Target, a nucleoside transporter from Enterobacterales: MKEGIYTVVFESSQQSVGEGVVVINNGRVHGGDMAFTIRGIMKRPVMELEVHYYNRDIPSVLGMEEDYWLEMSYREAGEGRYVFSGHVKGHPERMLKACAVFLTPLLK

Starting design, a 70-residue minibinder: SSAYDDYAALVKKYAKSGKGIASEARKFVKKHGITEKKAKELTDEYVKKNGISRAAAEKLFMLLLIIISQ

Modelled complex:
Amino acid sequence: MKEGIYTVVFESSQQSVGEGVVVINNGRVHGGDMAFTIRGIMKRPVMELEVHYYNRDIPSVLGMEEDYWLEMSYREAGEGRYVFSGHVKGHPERMLKACAVFLTPLLK
Amino acid sequence: SSAYDDYAALVKKYAKSGKGIASEARKFVKKHGITEKKAKELTDEYVKKNGISRAAAEKLFMLLLIIISQ
């Protein structure tokens, strides 16, 4: 995945839609939205993403009440576009899909 | 209604609120048999014609990619 800053749209199996921003740098993902932070290492066939639910005033799109890990796979869906699919580790019925689109290169 | 008219209505709905947009987008994909290529074409056409509401159209396109990739 090209290093940079990405906008993200995501949808849960409960059909909640959210938006966020992530940074891809040195094979790592960092980012979040108004409720969560996300951290992980880009790898295939499955990556694990740590989700920290820091703003409990915003309901979880996945119905989770505590911090959790996502198991996610991804594919390229055009230049600078990636589609992710996965679920909460230990809860395969709590699925998440996302699309990330490149916005801005990183500073040198 | 045409695929473009339905697409444009979804963009306006997404710009106003995210409520129910995933369900409506799924109905749109099913009604018109929307592929990734068609979604891109509709997005490009909308951006050309409307100019100033690009963010909502780009977000809808990203949501459509999620739906179609299932």
């Amino acid at each position: 995945m090209k290093e940079g800053i990405y906008t993200v749209v995501f949808e849960s199996s409960q059909q909640s839609v959210g938006e966020g921003v992530v940074v891809i740098n040195n094979g790592r993902v960092h980012g979040g939205d108004m409720a969560f932070t996300i951290r992980g290492i880009m790898k295939r066939p499955v990556m694990e993403l740590e989700v920290h639910y820091y703003n409990r005033d915003i309901p979880s799109v996945l119905g989770m009440e505590e911090d959790y890990w996502l198991e996610m796979s991804y594919r390229e869906a055009g230049e600078g576009r990636y589609v992710f699919s996965g679920h909460v580790k230990g809860h395969p019925e709590r699925m998440l899909k996302a699309c990330a689109v490149f916005l801005t290169p990183l500073l040198k | 209604s045409s695929a473009y008219d339905d697409y444009a209505a979804l963009v306006k709905k997404y710009a106003k609120s995210g409520k129910g947009i995933a369900s409506e987008a799924r109905k749109f994909v099913k009604k018109h048999g929307i592929t990734e290529k068609k979604a891109k074409e509709l997005t490009d056409e909308y951006v050309k014609k409307n100019g100033i509401s690009r963010a909502a159209a780009e977000k809808l396109f990203m949501l459509l990619l999620i739906i179609i990739s299932q």

The site lay across the target's β-strands, where a largely nonpolar patch around V9, C99 and V101 was bordered by acidic E11 and E19 and basic R75, R81 and K97. The binder set M62 and I66 of its fourth helix on the patch, while Y14, R26, E36 and K59 met the charged border. Nothing was tested at the bench, so the structures and all effects on binding are a model's predictions.

The first mutant combined Y14→F in helix 1 with M62→I in helix 4, and predicted affinity decreased sharply. Y14 had hydrogen-bonded to target E19, and M62 had lain across target T7, V8, V9, C99, A100 and V101. Phenylalanine lacks the hydroxyl and isoleucine has less reach, so either could have been responsible. The model could not place this binder reliably.

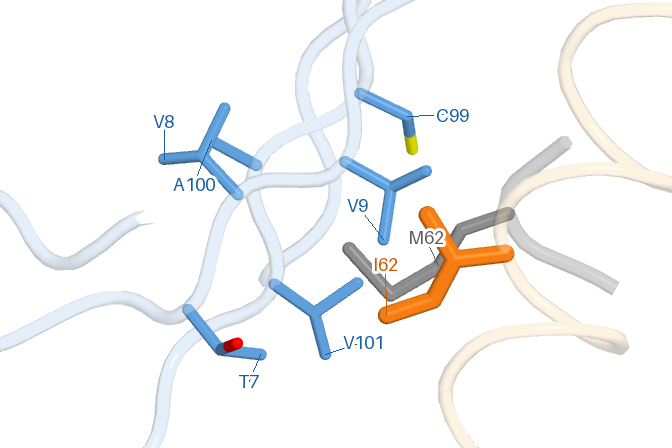
M62→I beside target T7, V9, C99 and V101, with the old side chain gray, the new one orange and target residues blue. Only one of the repeated predictions is pictured each time, with dashes for its possible hydrogen bonds; the text goes by what most predictions agree on, which may be fewer bonds.

With K12→E in helix 1 and S69→D near the C-terminus, the binder was more likely to bind, by the model. Position 12 made no lasting contact in either form. S69 had only grazed target R75, whereas aspartate formed a salt bridge with it and rested against target V83, making it the likelier contributor. Binder E36 meanwhile switched from target R75 to R81. Both changes were kept.

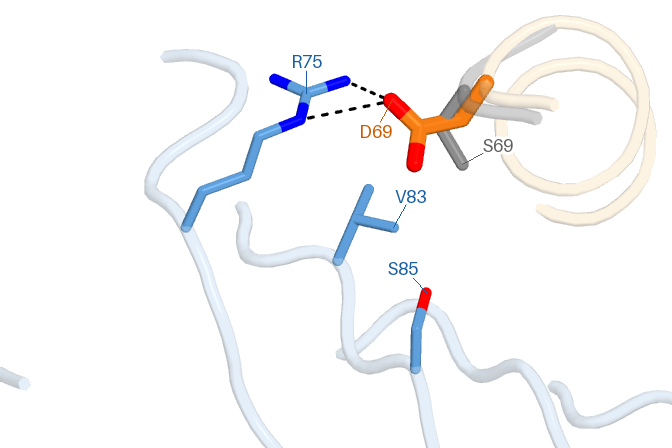
S69→D with target R75, V83 and S85.

K59→Y, in helix 4, decreased predicted affinity relative to this new best design so far. Tyrosine preserved the lysine's hydrogen bond to target T7 and its contact with V9, but no longer touched target E19, and binder E36 lost its bridge to target R81. Removing a positive charge beside an acid probably accounted for part of the cost.

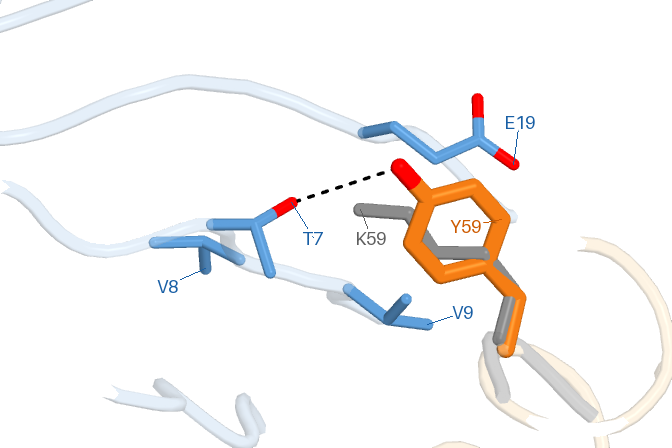
K59→Y with target T7, V8, V9 and E19.

Pairing Y14→F with I66→V made the binder far less likely to bind, by the model. Without its hydroxyl, residue 14 lost the hydrogen bond to target E19 and only brushed the surface. The smaller valine still met target K97, A98 and C99 but fell short of V9. A polar anchor and some nonpolar packing went together, so their costs could not be separated.

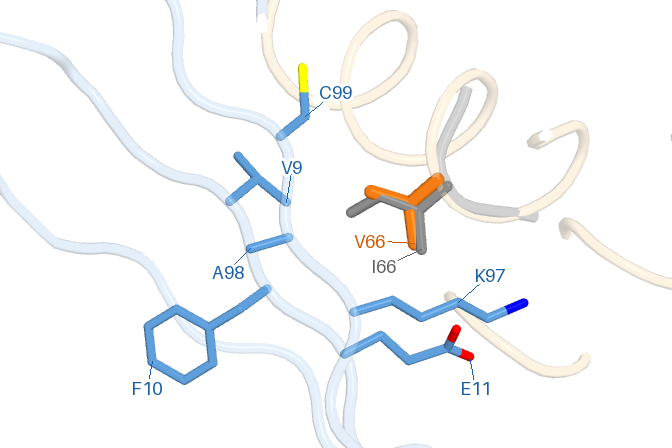
I66→V with target V9, K97, A98 and C99.

The next mutant carried M62→G alone, and predicted affinity fell steeply. No dependable binding orientation remained. Glycine removes the whole side chain that had covered target V9, C99 and V101, and it also tends to destabilize helices, so both the packing and its support may have suffered.

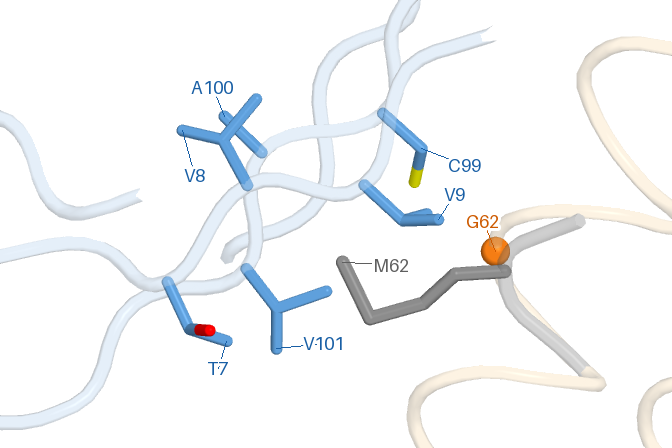
M62→G with target T7, V9, C99 and V101.

M62→I by itself decreased predicted affinity. Isoleucine held on to target V9, C99 and V101 but gave up T7 and V8, and a new contact between binder L65 and target C99 did not compensate. The long, flexible methionine seemed to span the strands better than a β-branched residue. The loss was milder than in the first mutant, suggesting that Y14→F had contributed there, although the backgrounds differed.

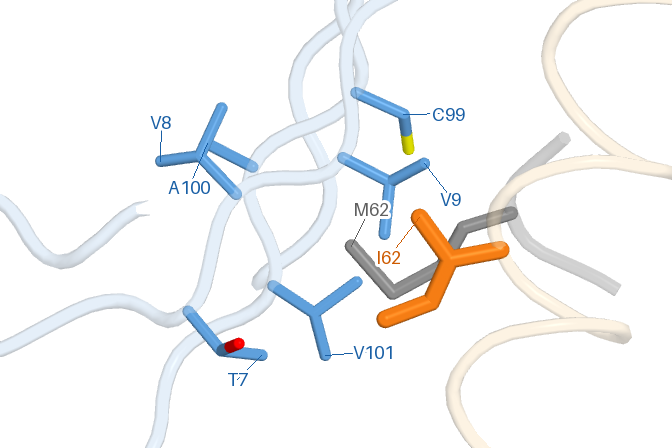
M62→I with target T7, V8, V9, C99 and V101.

R26→P in helix 2 came with I66→R, and the model judged binding much less likely. R26 had formed a salt bridge with target E11, and I66 had sat on the nonpolar patch. The mutant had no trustworthy placement to inspect, but proline in a helix and a charge on that patch were both plausible causes.

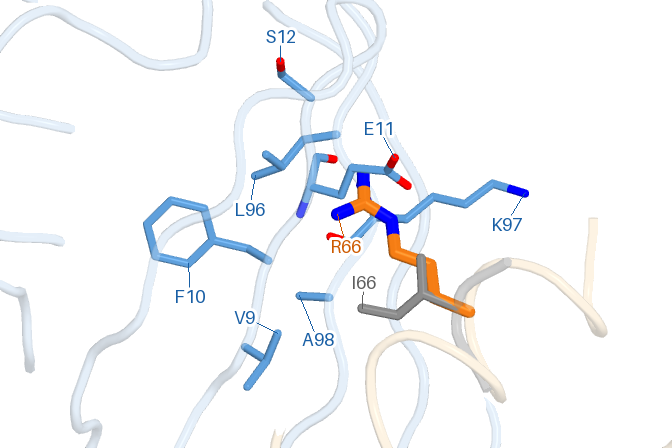
I66→R, laid onto the earlier design's pose, with target V9, E11, K97 and A98.

D69→S restored the original serine, and predicted affinity decreased. The salt bridge to target R75 disappeared, leaving only glancing contact with that residue and target V83. Because binder E12 stayed in place, this mutant isolated the value of the aspartate, most likely its charge pairing with the arginine. D69 was retained.

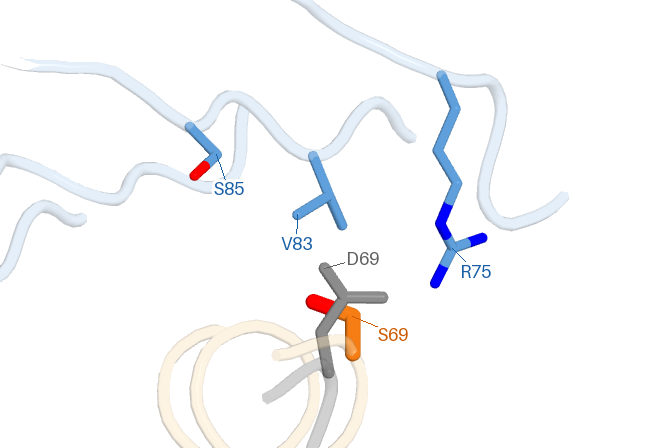
D69→S with target R75, V83 and S85.

Together, R26→K and K59→L produced a large decrease in predicted affinity, and the model settled on no convincing complex. Lysine keeps the charge at 26 but may not reach target E11 as arginine did. Leucine at 59 can neither hydrogen-bond to target T7 nor complement target E19. Either loss could have mattered.

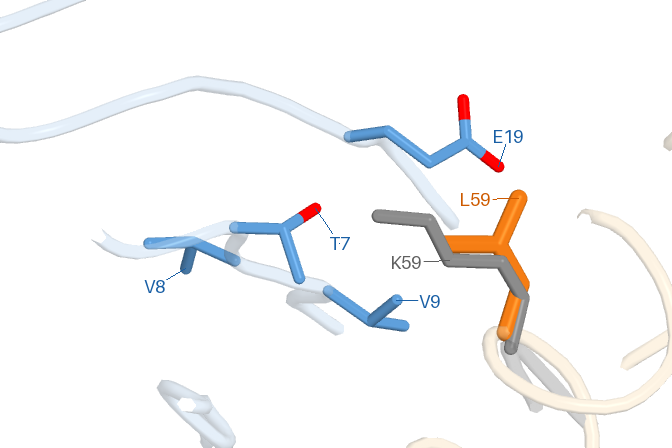
K59→L with target T7, V8, V9 and E19.

After A22→M in helix 2, the binder was less likely to bind, by the model. Alanine had fitted against target E11 and Q15. Methionine traded Q15 for target V17, while binder I21 lost its own contact with V17. Although binder L63 gained target V9, the extra bulk apparently disturbed a close fit.

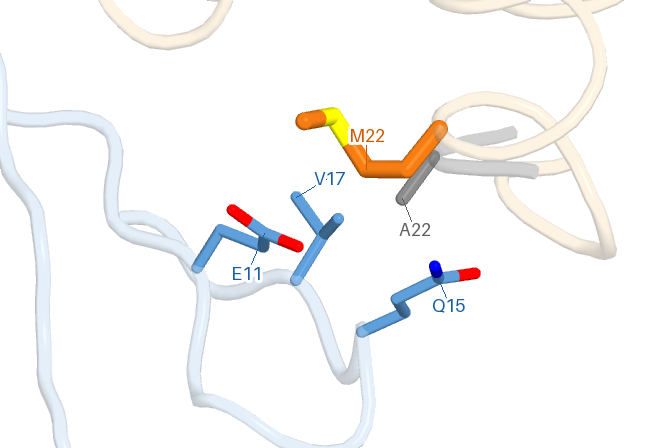
A22→M with target E11, Q15 and V17.

G18→K, in the loop between the first two helices, increased predicted affinity. Glycine had made no stable contact, whereas lysine lay against target V17 and E19. A side chain here presumably covered surface that had gone unused, perhaps helped by a positive charge near the acid. This mutant became the best design so far.

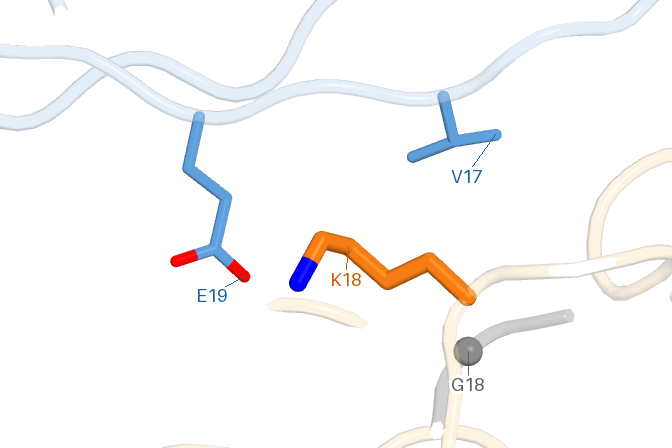
G18→K with target V17 and E19.

I68→L in helix 4 left predicted affinity essentially unchanged. Neither side chain engaged the target, and although nearby I66 shifted from target F10 to V9, a conservative swap away from the interface seemed to matter little. The change was not carried forward.

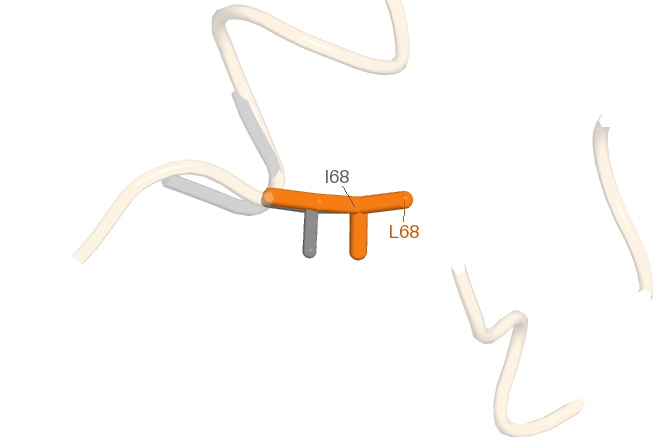
I68→L, with no target residue close enough to be drawn.

The mutant bearing F61→I and I66→K, both in helix 4, was far less likely to bind, by the model. F61 had leaned on target R81, and I66 on target F10, E11, K97, A98 and C99. No reliable complex emerged. As with arginine earlier, a cation at 66 may have been poorly suited to nonpolar surface beside target K97, but losing the aromatic ring against R81 could also have hurt.

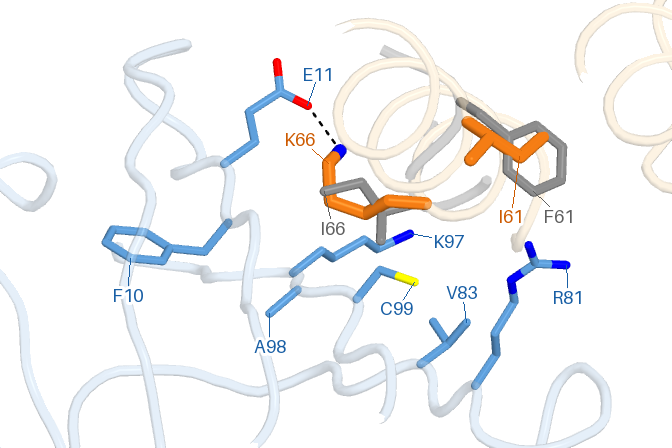
F61→I and I66→K with target F10, E11, R81, K97 and C99.

Predicted affinity decreased when A22→L and R26→K were made together in helix 2. Leucine kept the alanine's contacts with target E11 and Q15, but lysine lost the salt bridge to E11 and found no other partner. That pointed to a need for arginine's reach and broad charged group, though a cost from bulk at 22 could not be excluded.

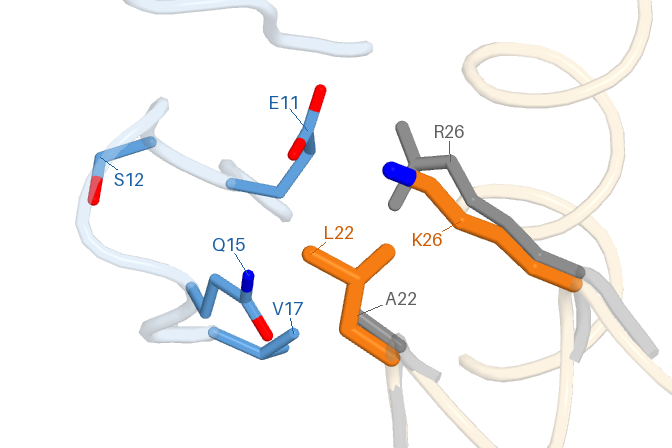
A22→L and R26→K with target E11, S12, Q15 and V17.

S53→N, in the loop before helix 4, made the binder more likely to bind, by the model. Neither residue had a persistent target contact, and the only shift at the interface was binder I66 exchanging target F10 for V9. The contacts did not explain the gain. N53 was carried forward.

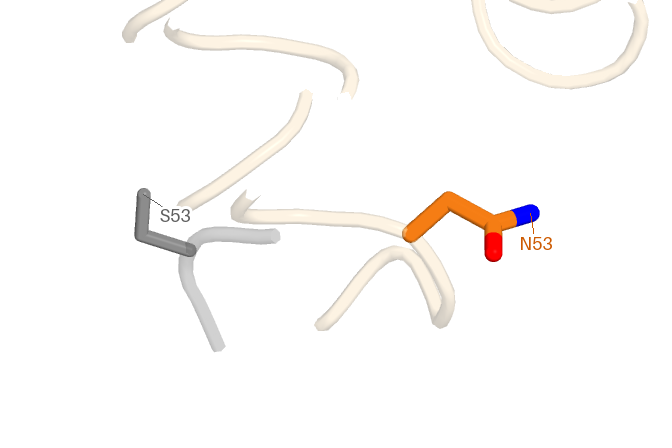
S53→N, with the old binder laid onto the new pose and no target residue close enough to be drawn.

Next came K18→L in the loop and K40→E in helix 3, and predicted affinity increased. Leucine stayed against target V17 and E19 while giving up the salt bridge that lysine had by then formed with E19, so charge at 18 appeared dispensable. Residue 40, previously out of contact, now grazed target R81, and binder E36 moved from R81 back to target R75. Better packing or a more acidic surface facing the arginines could have helped, and both changes were kept.

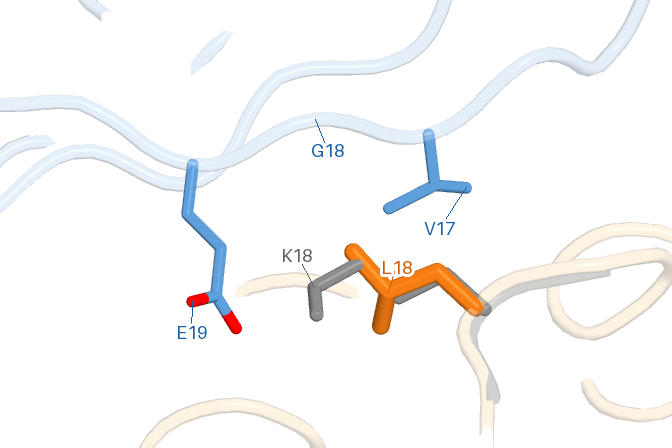
K18→L with target V17, G18 and E19.

With E36→I in helix 3 and K59→H, the model found binding about as likely as before. Isoleucine lost the bridge to target R75, while binder E40 gained one to target R81. Histidine replaced the lysine's salt bridge to target E19 with hydrogen bonds to T7 and E19, and still touched target V9. Gains and losses may have cancelled, and neither change was adopted.

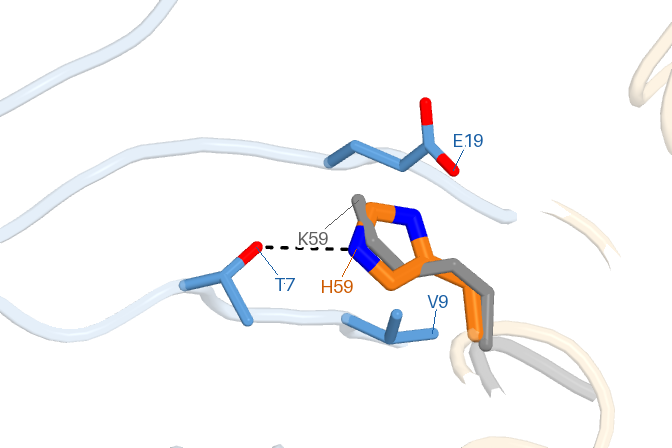
K59→H with target T7, V9 and E19.

Y14→R with F61→R decreased predicted affinity greatly. R14 formed a salt bridge with target E19, but binder K59 lost its own bridge to that acid and L18 lost contact with it. R61 put a positive charge next to target R81, where the phenyl ring had packed. Competition at one end and repulsion at the other were both reasonable explanations.

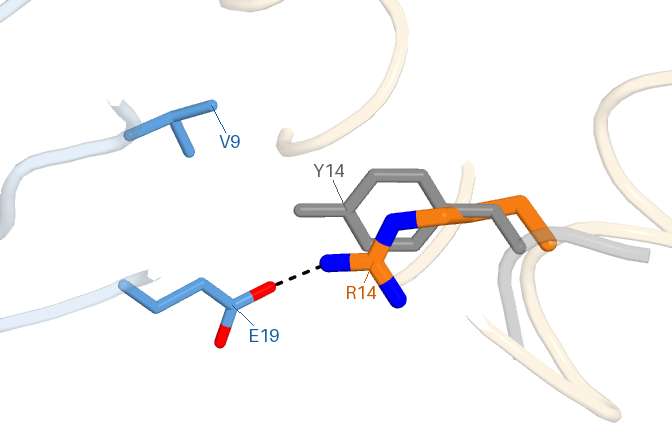
Y14→R with target V9 and E19.

The best design overall was the mutant that introduced K18→L and K40→E. Relative to the start it carried K12→E, G18→L, K40→E, S53→N and S69→D. It was far more likely to bind, by the model, and its interface was predicted with confidence.

Final design: SSAYDDYAALVEKYAKSLKGIASEARKFVKKHGITEKKAEELTDEYVKKNGINRAAAEKLFMLLLIIIDQ

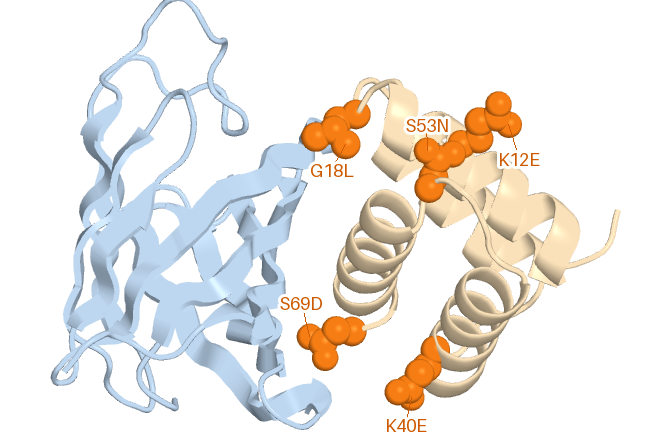
The whole final complex, with the target pale blue, the binder pale orange and side chains that differ from the start as orange spheres.

The predictions favored a binder with a nonpolar center: a long, flexible methionine at 62 across target V9, C99 and V101, and isoleucine at 66 against target A98 and C99. Around target V17 and E19, they favored a side chain able to pack at 18, tyrosine's hydroxyl at 14, and a polar partner for E19 at 59, where lysine served and histidine appeared tolerable. Target E11 was best met by arginine at 26 with a small alanine at 22. On the basic side, the preference was for aspartate at 69 against target R75, other acids nearby, and phenylalanine at 61 against target R81.

By the same predictions, a designer should avoid shortening residue 62, enlarging 22, putting tyrosine at 59 or removing the acid at 69. Positive charge at 61 or 66 and replacement of Y14 or R26 also looked unfavorable, though that evidence came only from paired changes.